# Reading a minibinder interface, one mutant at a time

The target is a bacterial DUF5777 domain-containing protein: MRENNNLKYISFILFIFLSNLIISQNDLLDEIDYVNEDYKFGLSAFKAHKIINGQSTKQSSKKELFLYVAHRFGSINGGIKTLFGLDIANTKIEMFYGISDNFQLGFSRESLKKTYSISFKNKITSQESNFPLNISIYNSFNYNSSDFLAPGVDLSFSDRSIFLSQLLISNRISEKLSLQLTPSFIKRNYNEERILFENGEVVFENGVPVFTTFDREYNYALGLGASYKINKRTALNLEYFANLNRVENSPNSDPISVGIDIETGGHVFQLIFSNTQSIDDVSVILDAEGDWTKRHIFFGFNILRIF

The starting design is a 65-residue minibinder: MEIIQLNDRYKIVVADYGEYKLVRLKYGNKVVDDVPRETDAEVDEAIADYRAIFEEFEARYNAAQ

Predicted complex (target, then binder):
């Protein structure tokens, strides 16, 4: 079973590579078009719909369809036994379609948590409109279908549902530097109840242990993103989300990610190091599994292609 | 996933995440305790520990009736 999964990923990567060989024959014409689009700085603060894991203010124009493939390996601290995380993988396939120049529809499926998402990105204003900022609203509905979300619990449709709302505020400060601030709100309908301790002792009522929740139904986070364009095809990216109301003793860290964008023709290729392996819209903010201080880091990539 | 029903209120759940298994003692849908374990011997030890906790909690429940 595991060897068959590796063959599927190898075949997929070879398919992407072969498709790029066919398209590369038009690189000169695509290069000219790309340079012209870059010269219109202030129209796009970012090269892709995502800075690294989170949404950017870039979106599909009317009738444009983009395919986004994100892949994260397992933790690299497993060493040779796990081939530095290659034995465990997470993949998210995502589509972004422009209903209009100001309204984008998205759909995705993430494999690790078996999460399906429907999303909406609405452009409010941009630097093209003589406004100093790009501002968009991003909303997603996320459905976690995993059997492992709450082992031993029969979860309803509502329990498996998670809502995300974000305000995407960016500024292309110069030809090379863009920054983004991303206030985020998440409603997570399922919050697991765990046993209550007081003074180091389990609390009982009528011989039954008392339970409470250590998770939040309502979560607030602030995203920070930066992109520095080294040249017309290459950018360095940094992304951070601060959880503003994290429960004390949460097992999760705030996500920190670094990445490199490489743009060729109708593709953007991103190489990524991050402390999150889960890459659905919610987990990339709230549920970072790793910790940079413990070298619990995941390597991965994103591939974005226009159709 | 393995479920060991202890009585009408308590169960032990063992969920396999590949690199580790999560052993949970549950009261209905609520979590008493859980622990990640990597080997089958460690999982069996955690199950035995949770059976002992279950017996202690049931003794307290029975005494309160």
């Amino acid at each position: 079973m595991r060897e068959n999964n590796n063959l599927k990923y190898i075949s997929f990567i070879l398919f992407i590579f072969l498709s790029n060989l066919i398209i590369s024959q038009n690189d000169l014409l695509d290069e000219i078009d790309y340079v012209n689009e870059d010269y219109k700085f202030g129209l796009s603060a970012f090269k892709a719909h995502k800075i690294i894991n989170g949404q950017s203010t870039k979106q599909s124009s009317k009738k444009e369809l983009f395919l986004y493939v994100a892949h994260r390996f397992g933790s690299i601290n497993g060493g040779i036994k796990t081939l530095f995380g290659l034995d465990i993988a997470n993949t998210k396939i995502e589509m972004f379609y422009g209903i209009s120049d100001n309204f984008q529809l998205g759909f995705s499926r993430e494999s690790l948590k078996k999460t399906y998402s429907i999303s909406f990105k609405n452009k409010i204003t941009s630097q093209e409109s003589n406004f100093p900022l790009n501002i968009s609203i991003y909303n997603s509905f996320n459905y976690n279908s995993s059997d492992f979300l709450a082992p031993g619990v029969d979860l309803s449709f509502s329990d498996r549902s998670i809502f995300l709302s974000q305000l995407l505020i960016s500024n292309r400060i110069s030809e090379k530097l863009s920054l983004q601030l991303t206030p985020s709100f998440i409603k997570r309908n399922y919050n697991e109840e765990r046993i209550l301790f007081e003074n180091g002792e389990v609390v009982f009522e009528n011989g039954v242990p008392v339970f409470t929740t250590f998770d939040r139904e309502y979560n607030y986070a602030l995203g920070l993103g930066a992109s520095y364009k080294i040249n017309k095809r290459t950018a360095l990216n940094l992304e951070y989300f601060a959880n503003l109301n994290r429960v004390e003793n949460s097992p999760n860290s705030d996500p920190i990610s670094v990445g490199i964008d490489i743009e060729t023709g109708g593709h953007v290729f991103q190489l990524i190091f991050s402390n999150t392996q889960s890459i659905d819209d919610v987990s990339v903010i709230l549920d970072a599994e790793g910790d940079w201080t413990k070298r619990h880091i995941f390597f991965g990539f994103n591939i974005l292609r226009i159709f | 996933m393995e479920i060991i029903q202890l009585n009408d209120r308590y169960k032990i759940v063992v969920a396999d995440y590949g690199e580790y298994k999560l052993v949970r003692l549950k009261y209905g849908n609520k979590v008493v305790d859980d622990v990640p374990r990597e080997t089958d011997a460690e999982v069996d030890e955690a199950i035995a520990d949770y059976r002992a906790i279950f017996e202690e909690f049931e003794a307290r429940y029975n005494a309160a009736q």

The site consists mostly of two loop regions on the target. One, around Phe148 to Val153, meets the binder's second and third strands. The other, from Glu192 to Phe211, presents charged and hydrophobic side chains to the third and fourth strands and the helix. Every target residue discussed is numbered above 100, so lower numbers always belong to the binder.

All structures and binding outcomes here come from computation, with no experiment behind them. Each mutant is built from, and compared with, the best design so far, called the reference.

## 1. K26H and Y27F

Versus the reference, which is the starting design, the K26H/Y27F mutant is predicted to bind better. On strand 3, His26 preserves the lysine's hydrogen bond to the backbone of the target's Pro151 and adds contact with Gly152. Arg24 also gains a hydrogen bond to that proline's backbone. Phe27 covers Val208 and Phe211 as tyrosine does, so the hydroxyl seems dispensable on this hydrophobic patch. Either substitution could be responsible, and both enter the reference.

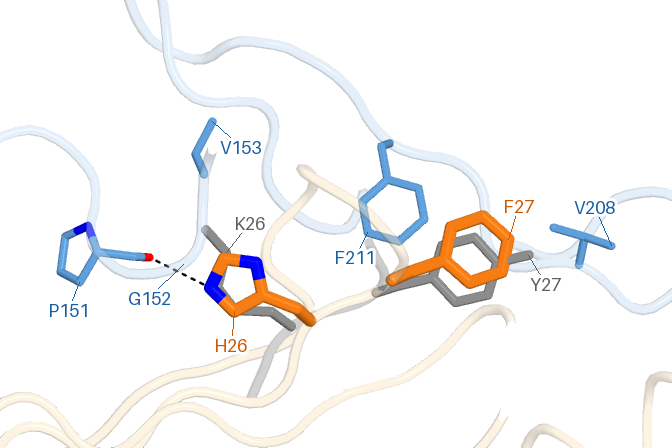
K26H and Y27F, with old side chains in gray, new ones in orange, and the target's Pro151, Gly152, Val153, Val208 and Phe211 in blue. Only one of the repeated predictions is pictured each time, with dashes for its possible hydrogen bonds; the text counts only contacts that most of the models share.

## 2. K30I and V31R

In silico, K30I with V31R should lower affinity for the target. On strand 4, Ile30 still lies against the target's Glu193 and Phe211 but cannot form the lysine's salt bridge to Glu193. Val31 nestles against Glu192 and Arg194 while its backbone hydrogen-bonds with Glu193 and Ile195. Arg31 gives this up for a salt bridge to Glu192, bringing positive charge near Arg194, and the binder's Asp34 loses its salt bridge to that arginine. The new ion pair apparently cannot repay these losses.

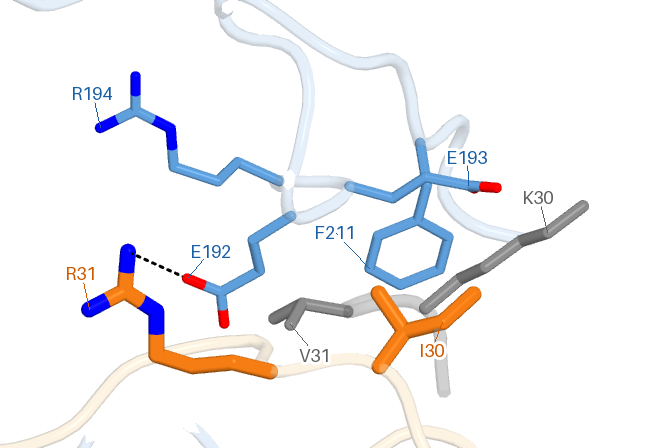
V31R and K30I beside the target's Glu192, Glu193, Arg194 and Phe211.

## 3. Y10W and F57V

The Y10W/F57V mutant is scored against the reference, and its predicted binding is worse. Trp10, on strand 2, rests on the target's Pro209, which tyrosine only grazes. In the helix, Phe57 spans Ile195, Val202, Phe204 and Pro209, whereas the smaller valine reaches only Phe204 and Pro209. Underfilling this hydrophobic surface is the likelier cost, even though Val32 picks up contact with Ile195.

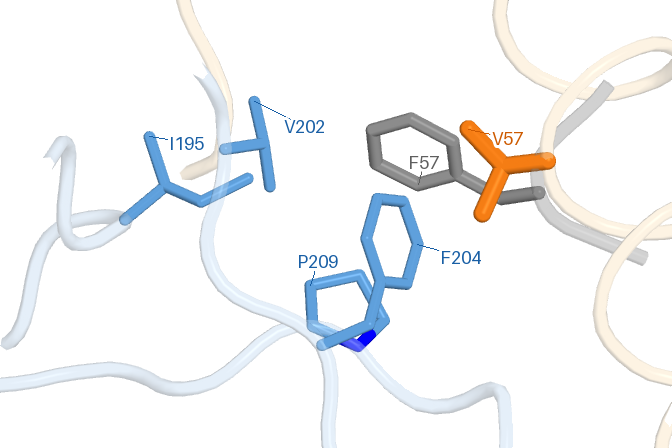
F57V among the target's Ile195, Val202, Phe204 and Pro209.

## 4. K11T and V31K

Modelled binding after K11T and V31K is worse than that of the reference. Lys11 reaches from strand 2 to hydrogen-bond with the backbone of the target's Gly152, while the short threonine makes no lasting contact. Lys31, like arginine, forfeits the valine's packing and backbone hydrogen bonds and sits near the like-charged Arg194. Asp34 again loses its salt bridge. Both substitutions plausibly contribute.

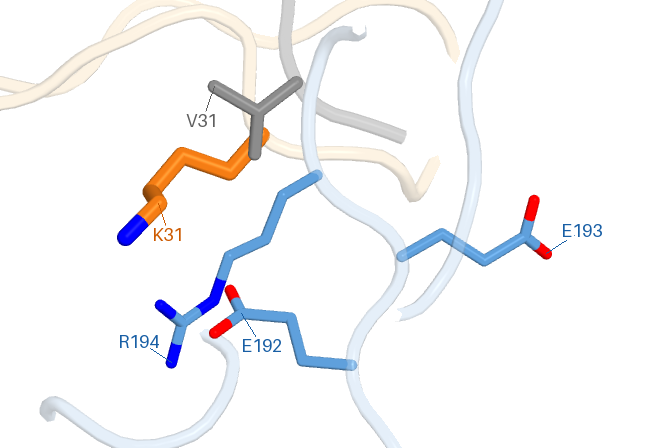
V31K next to the target's Glu192, Glu193 and Arg194.

## 5. K30N and F57I

Versus the reference, K30N with F57I is predicted to bind far worse. The complex cannot be modelled reliably, so there are no new contacts to interpret. Asparagine lacks the charge that pairs Lys30 with the target's Glu193, and isoleucine lacks the broad ring of Phe57. Weakening both sites together may explain the result.

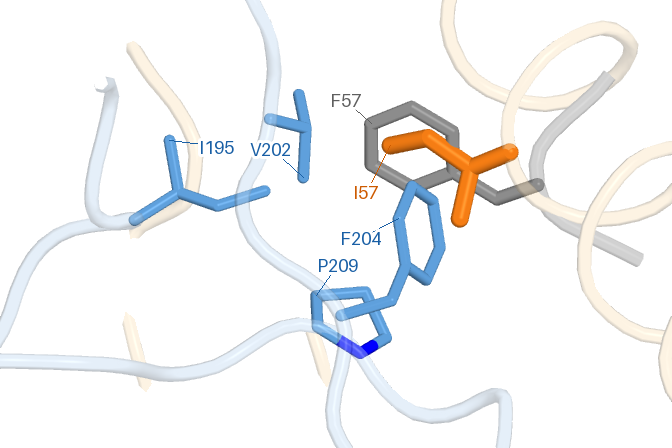
F57I with the target's Ile195, Val202, Phe204 and Pro209.

## 6. E19D, K30R and Y61N

In silico, E19D, K30R and Y61N together should leave affinity about the same. Loop position 19 has no persistent target contact with either acid. Arg30 retains contact with the target's Glu193 and Phe211, though without the salt bridge. In the helix, Asn61 only brushes Asn206, Gly207 and Val208, where tyrosine lies against the latter two. Neither the salt bridge nor that ring appears essential here. The reference stays unchanged.

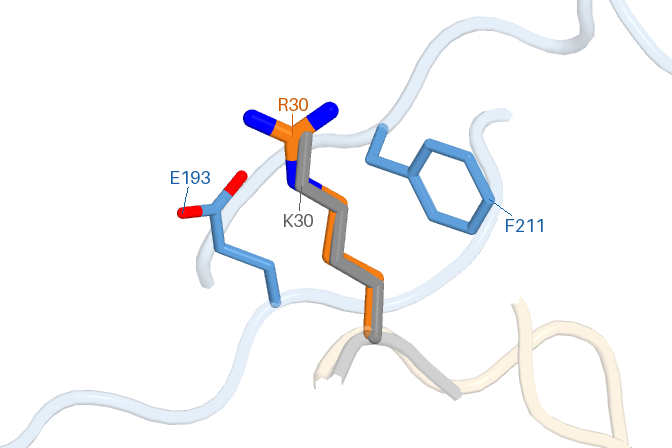
K30R beside the target's Glu193 and Phe211.

## 7. K11R, V13A and A15G

Scored against the reference, the K11R/V13A/A15G mutant has worse predicted binding. All three positions lie on strand 2. Arg11 touches the target's Gly152 but loses the hydrogen bond, Ala13 keeps Pro151 but loses Gly152, and Gly15 gives up Pro151 and merely skims Phe148. Trimming these side chains probably loosens the fit around the loop, and glycine also tends to destabilize strands.

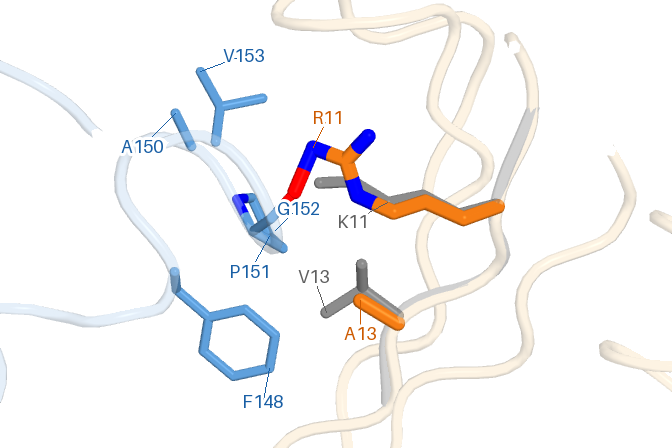
K11R and V13A near the target's Phe148, Ala150, Pro151, Gly152 and Val153, with the old binder superimposed on the new pose.

## 8. R60Y and A64S

Computed binding after R60Y and A64S is on par with that of the reference. Tyr60 keeps the arginine's contact with the target's Phe204 and adds Gly207, while Ser64 sits more loosely than alanine against Asn206. The end of the helix seems tolerant, although a gain and a loss could be cancelling. Neither substitution is retained.

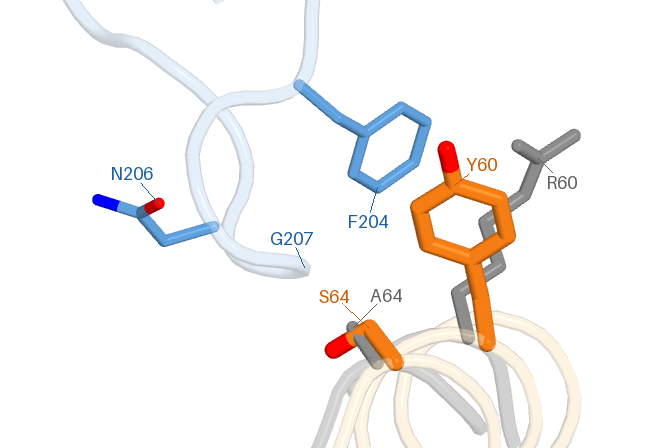
R60Y and A64S facing the target's Phe204, Asn206 and Gly207.

## 9. A15I and V31N

Versus the reference, A15I with V31N is expected to bind worse. Ile15 touches the target's Pro151 as alanine does, but Met1, Arg24 and His26 each lose a contact with that loop, perhaps because the added bulk shifts it. Asn31 keeps the backbone hydrogen bonds and the contact with Arg194, but loses Glu192. Preserving the backbone pairing is thus not enough in this mutant.

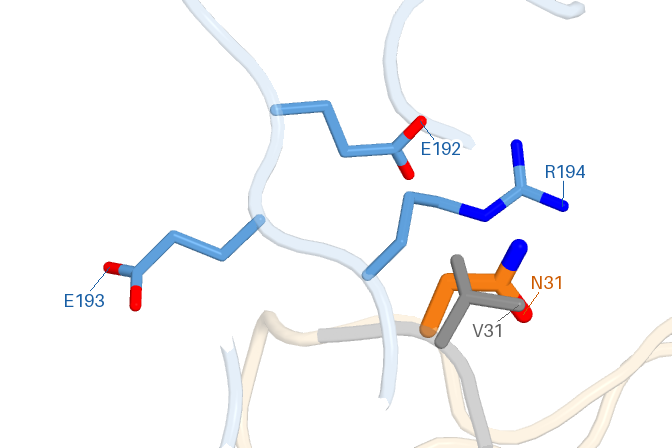
V31N beside the target's Glu192, Glu193 and Arg194.

## 10. A15E and Y61T

In silico, A15E with Y61T should sharply lower affinity. Glu15 leaves the target's Pro151 for Phe148, hydrogen-bonding to its backbone. Thr61 hydrogen-bonds to the backbone of Gly207 but loses Val208. The binder shifts, making new contacts at Leu112 and Lys114 while Lys11, Val13 and Arg24 lose interactions with Pro151 or Gly152. Since mutant 6 tolerates losing the Tyr61 ring, the large, charged Glu15 is the stronger suspect.

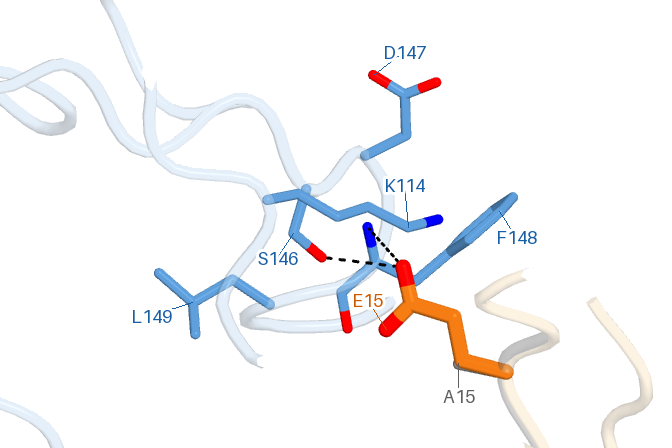
A15E near the target's Lys114, Ser146, Asp147, Phe148 and Leu149, with the old binder superimposed on the new pose.

## 11. Y17N and H26Y

The Y17N/H26Y mutant is scored against the reference, and its predicted binding is better. Tyr26 keeps the hydrogen bond to the target's Pro151 backbone and trades contact with Gly152 for Pro151 and Val153, nonpolar surfaces well suited to an aromatic ring. In the binder's loop, Asn17 still touches Phe148, and Ala15 and Tyr20 now join it, possibly because the smaller residue makes room. Arg24 loses its hydrogen bond to Pro151. Both substitutions enter the reference, with the credit unassigned.

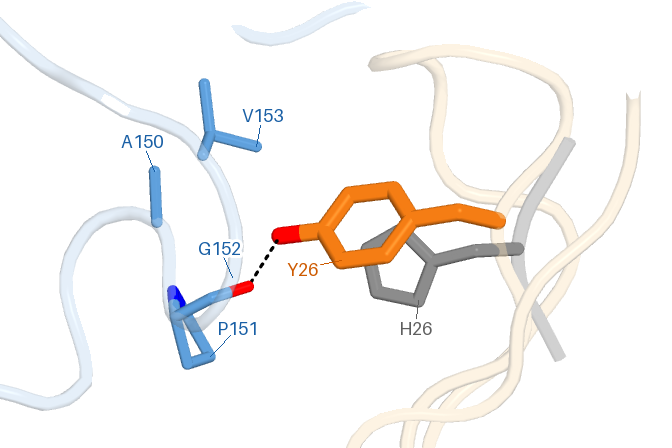
H26Y against the target's Ala150, Pro151, Gly152 and Val153.

## 12. A15Y, V31D and V32L

Modelled binding after A15Y, V31D and V32L is far worse than that of the reference. Tyr15 loses the target's Pro151 and engages Phe148 and Leu149. Asp31 loses the valine's packing and backbone hydrogen bonds and places negative charge near Glu192. Leu32 adds Ile195 to the valine's contact with Phe211, but the binder shifts and Lys11 loses its hydrogen bond to Gly152. Crowding at position 15 and repulsion at position 31 are both plausible causes.

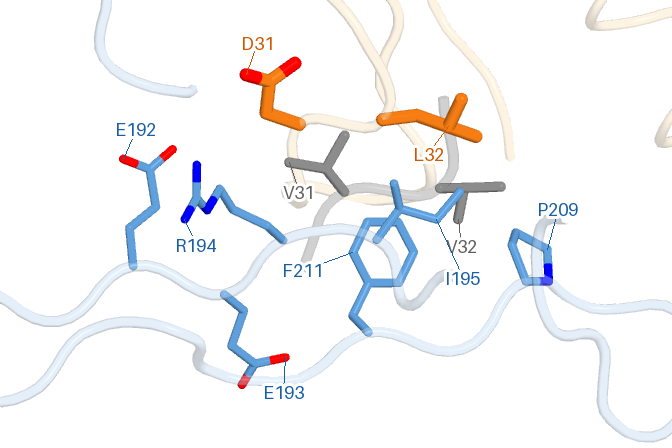
V31D and V32L near the target's Glu192, Glu193, Arg194, Ile195, Pro209 and Phe211.

## 13. F27L and R60V

Versus the reference, F27L with R60V is predicted to bind about equally well. Leu27 holds the target's Phe211 and exchanges Val208 for Pro209, suggesting that hydrophobicity matters more here than aromaticity. Val60 keeps Phe204 and adds Gly207, much as tyrosine does. The reference is kept.

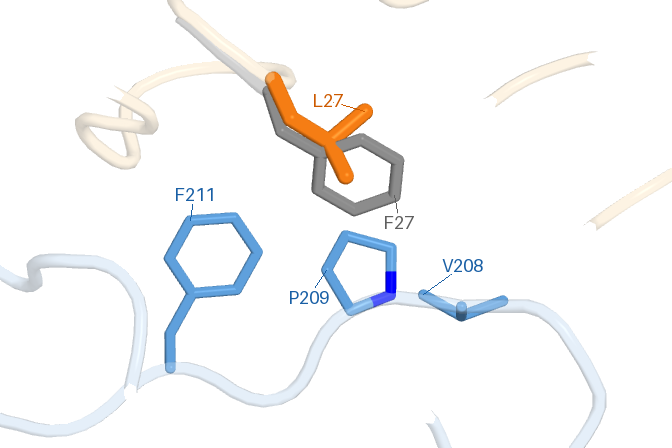
F27L beside the target's Val208, Pro209 and Phe211.

## 14. M1D, Y26W and G28N

In silico, M1D, Y26W and G28N together should raise affinity. Trp26 retains the hydrogen bond and the contacts with the target's Pro151 and Val153, and its larger ring also covers Ala150. Arg24 gains a hydrogen bond to the backbone of Leu149. Asp1 largely surrenders the methionine's contacts with Pro151 and Gly152, while loop position 28 has no stable target contact before or after. Tryptophan is the most evident explanation, though it is not tested alone. All three substitutions are kept.

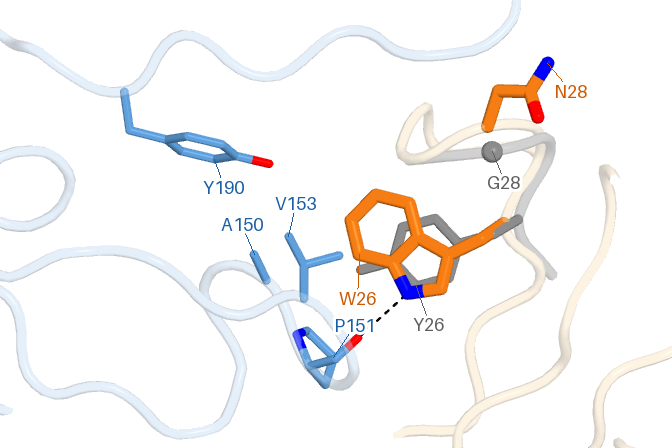
Y26W and G28N near the target's Ala150, Pro151, Val153 and Tyr190.

## The best design and its lessons

Mutant 14 is the best design overall, carrying M1D, Y17N, K26W, Y27F and G28N: DEIIQLNDRYKIVVADNGEYKLVRLWFNNKVVDDVPRETDAEVDEAIADYRAIFEEFEARYNAAQ

It is predicted to bind far better than the starting design, and its interface is modelled with confidence.

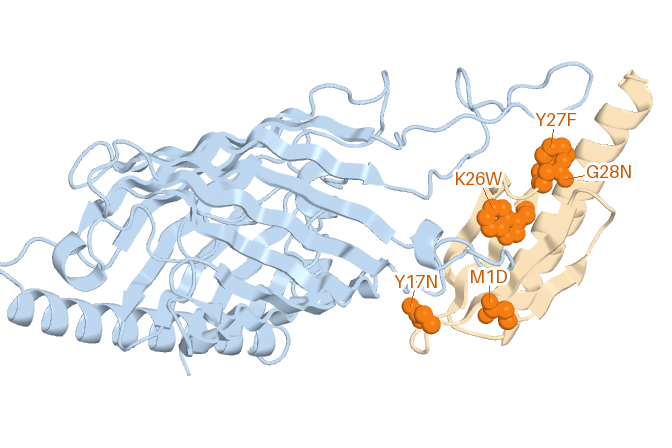
The final complex, with the target in pale blue, the binder in pale orange, and side chains that differ from the start as orange spheres.

Because substitutions always arrive in groups, preferences at single positions are inferences. At the target's Pro151 loop, the predictions favor a large aromatic at binder position 26 that also hydrogen-bonds to the backbone. They favor keeping Lys11, Val13 and the small Ala15 alongside it, with Arg24 bridging to Glu192.

At the other loop region, they favor Val31, with its backbone paired to Glu193 and Ile195, and Asp34 opposite Arg194. A long basic residue suits position 30, a hydrophobic one suits position 27, and the broad ring of Phe57 suits the surface formed by Ile195, Val202, Phe204 and Pro209. Positions 60 and 64 appear more permissive.

The predictions argue against charged or polar residues at position 31, smaller aliphatic residues at 57, and either glycine or added bulk at 15. New hydrogen bonds and salt bridges are not favored when they come at the expense of the existing fit.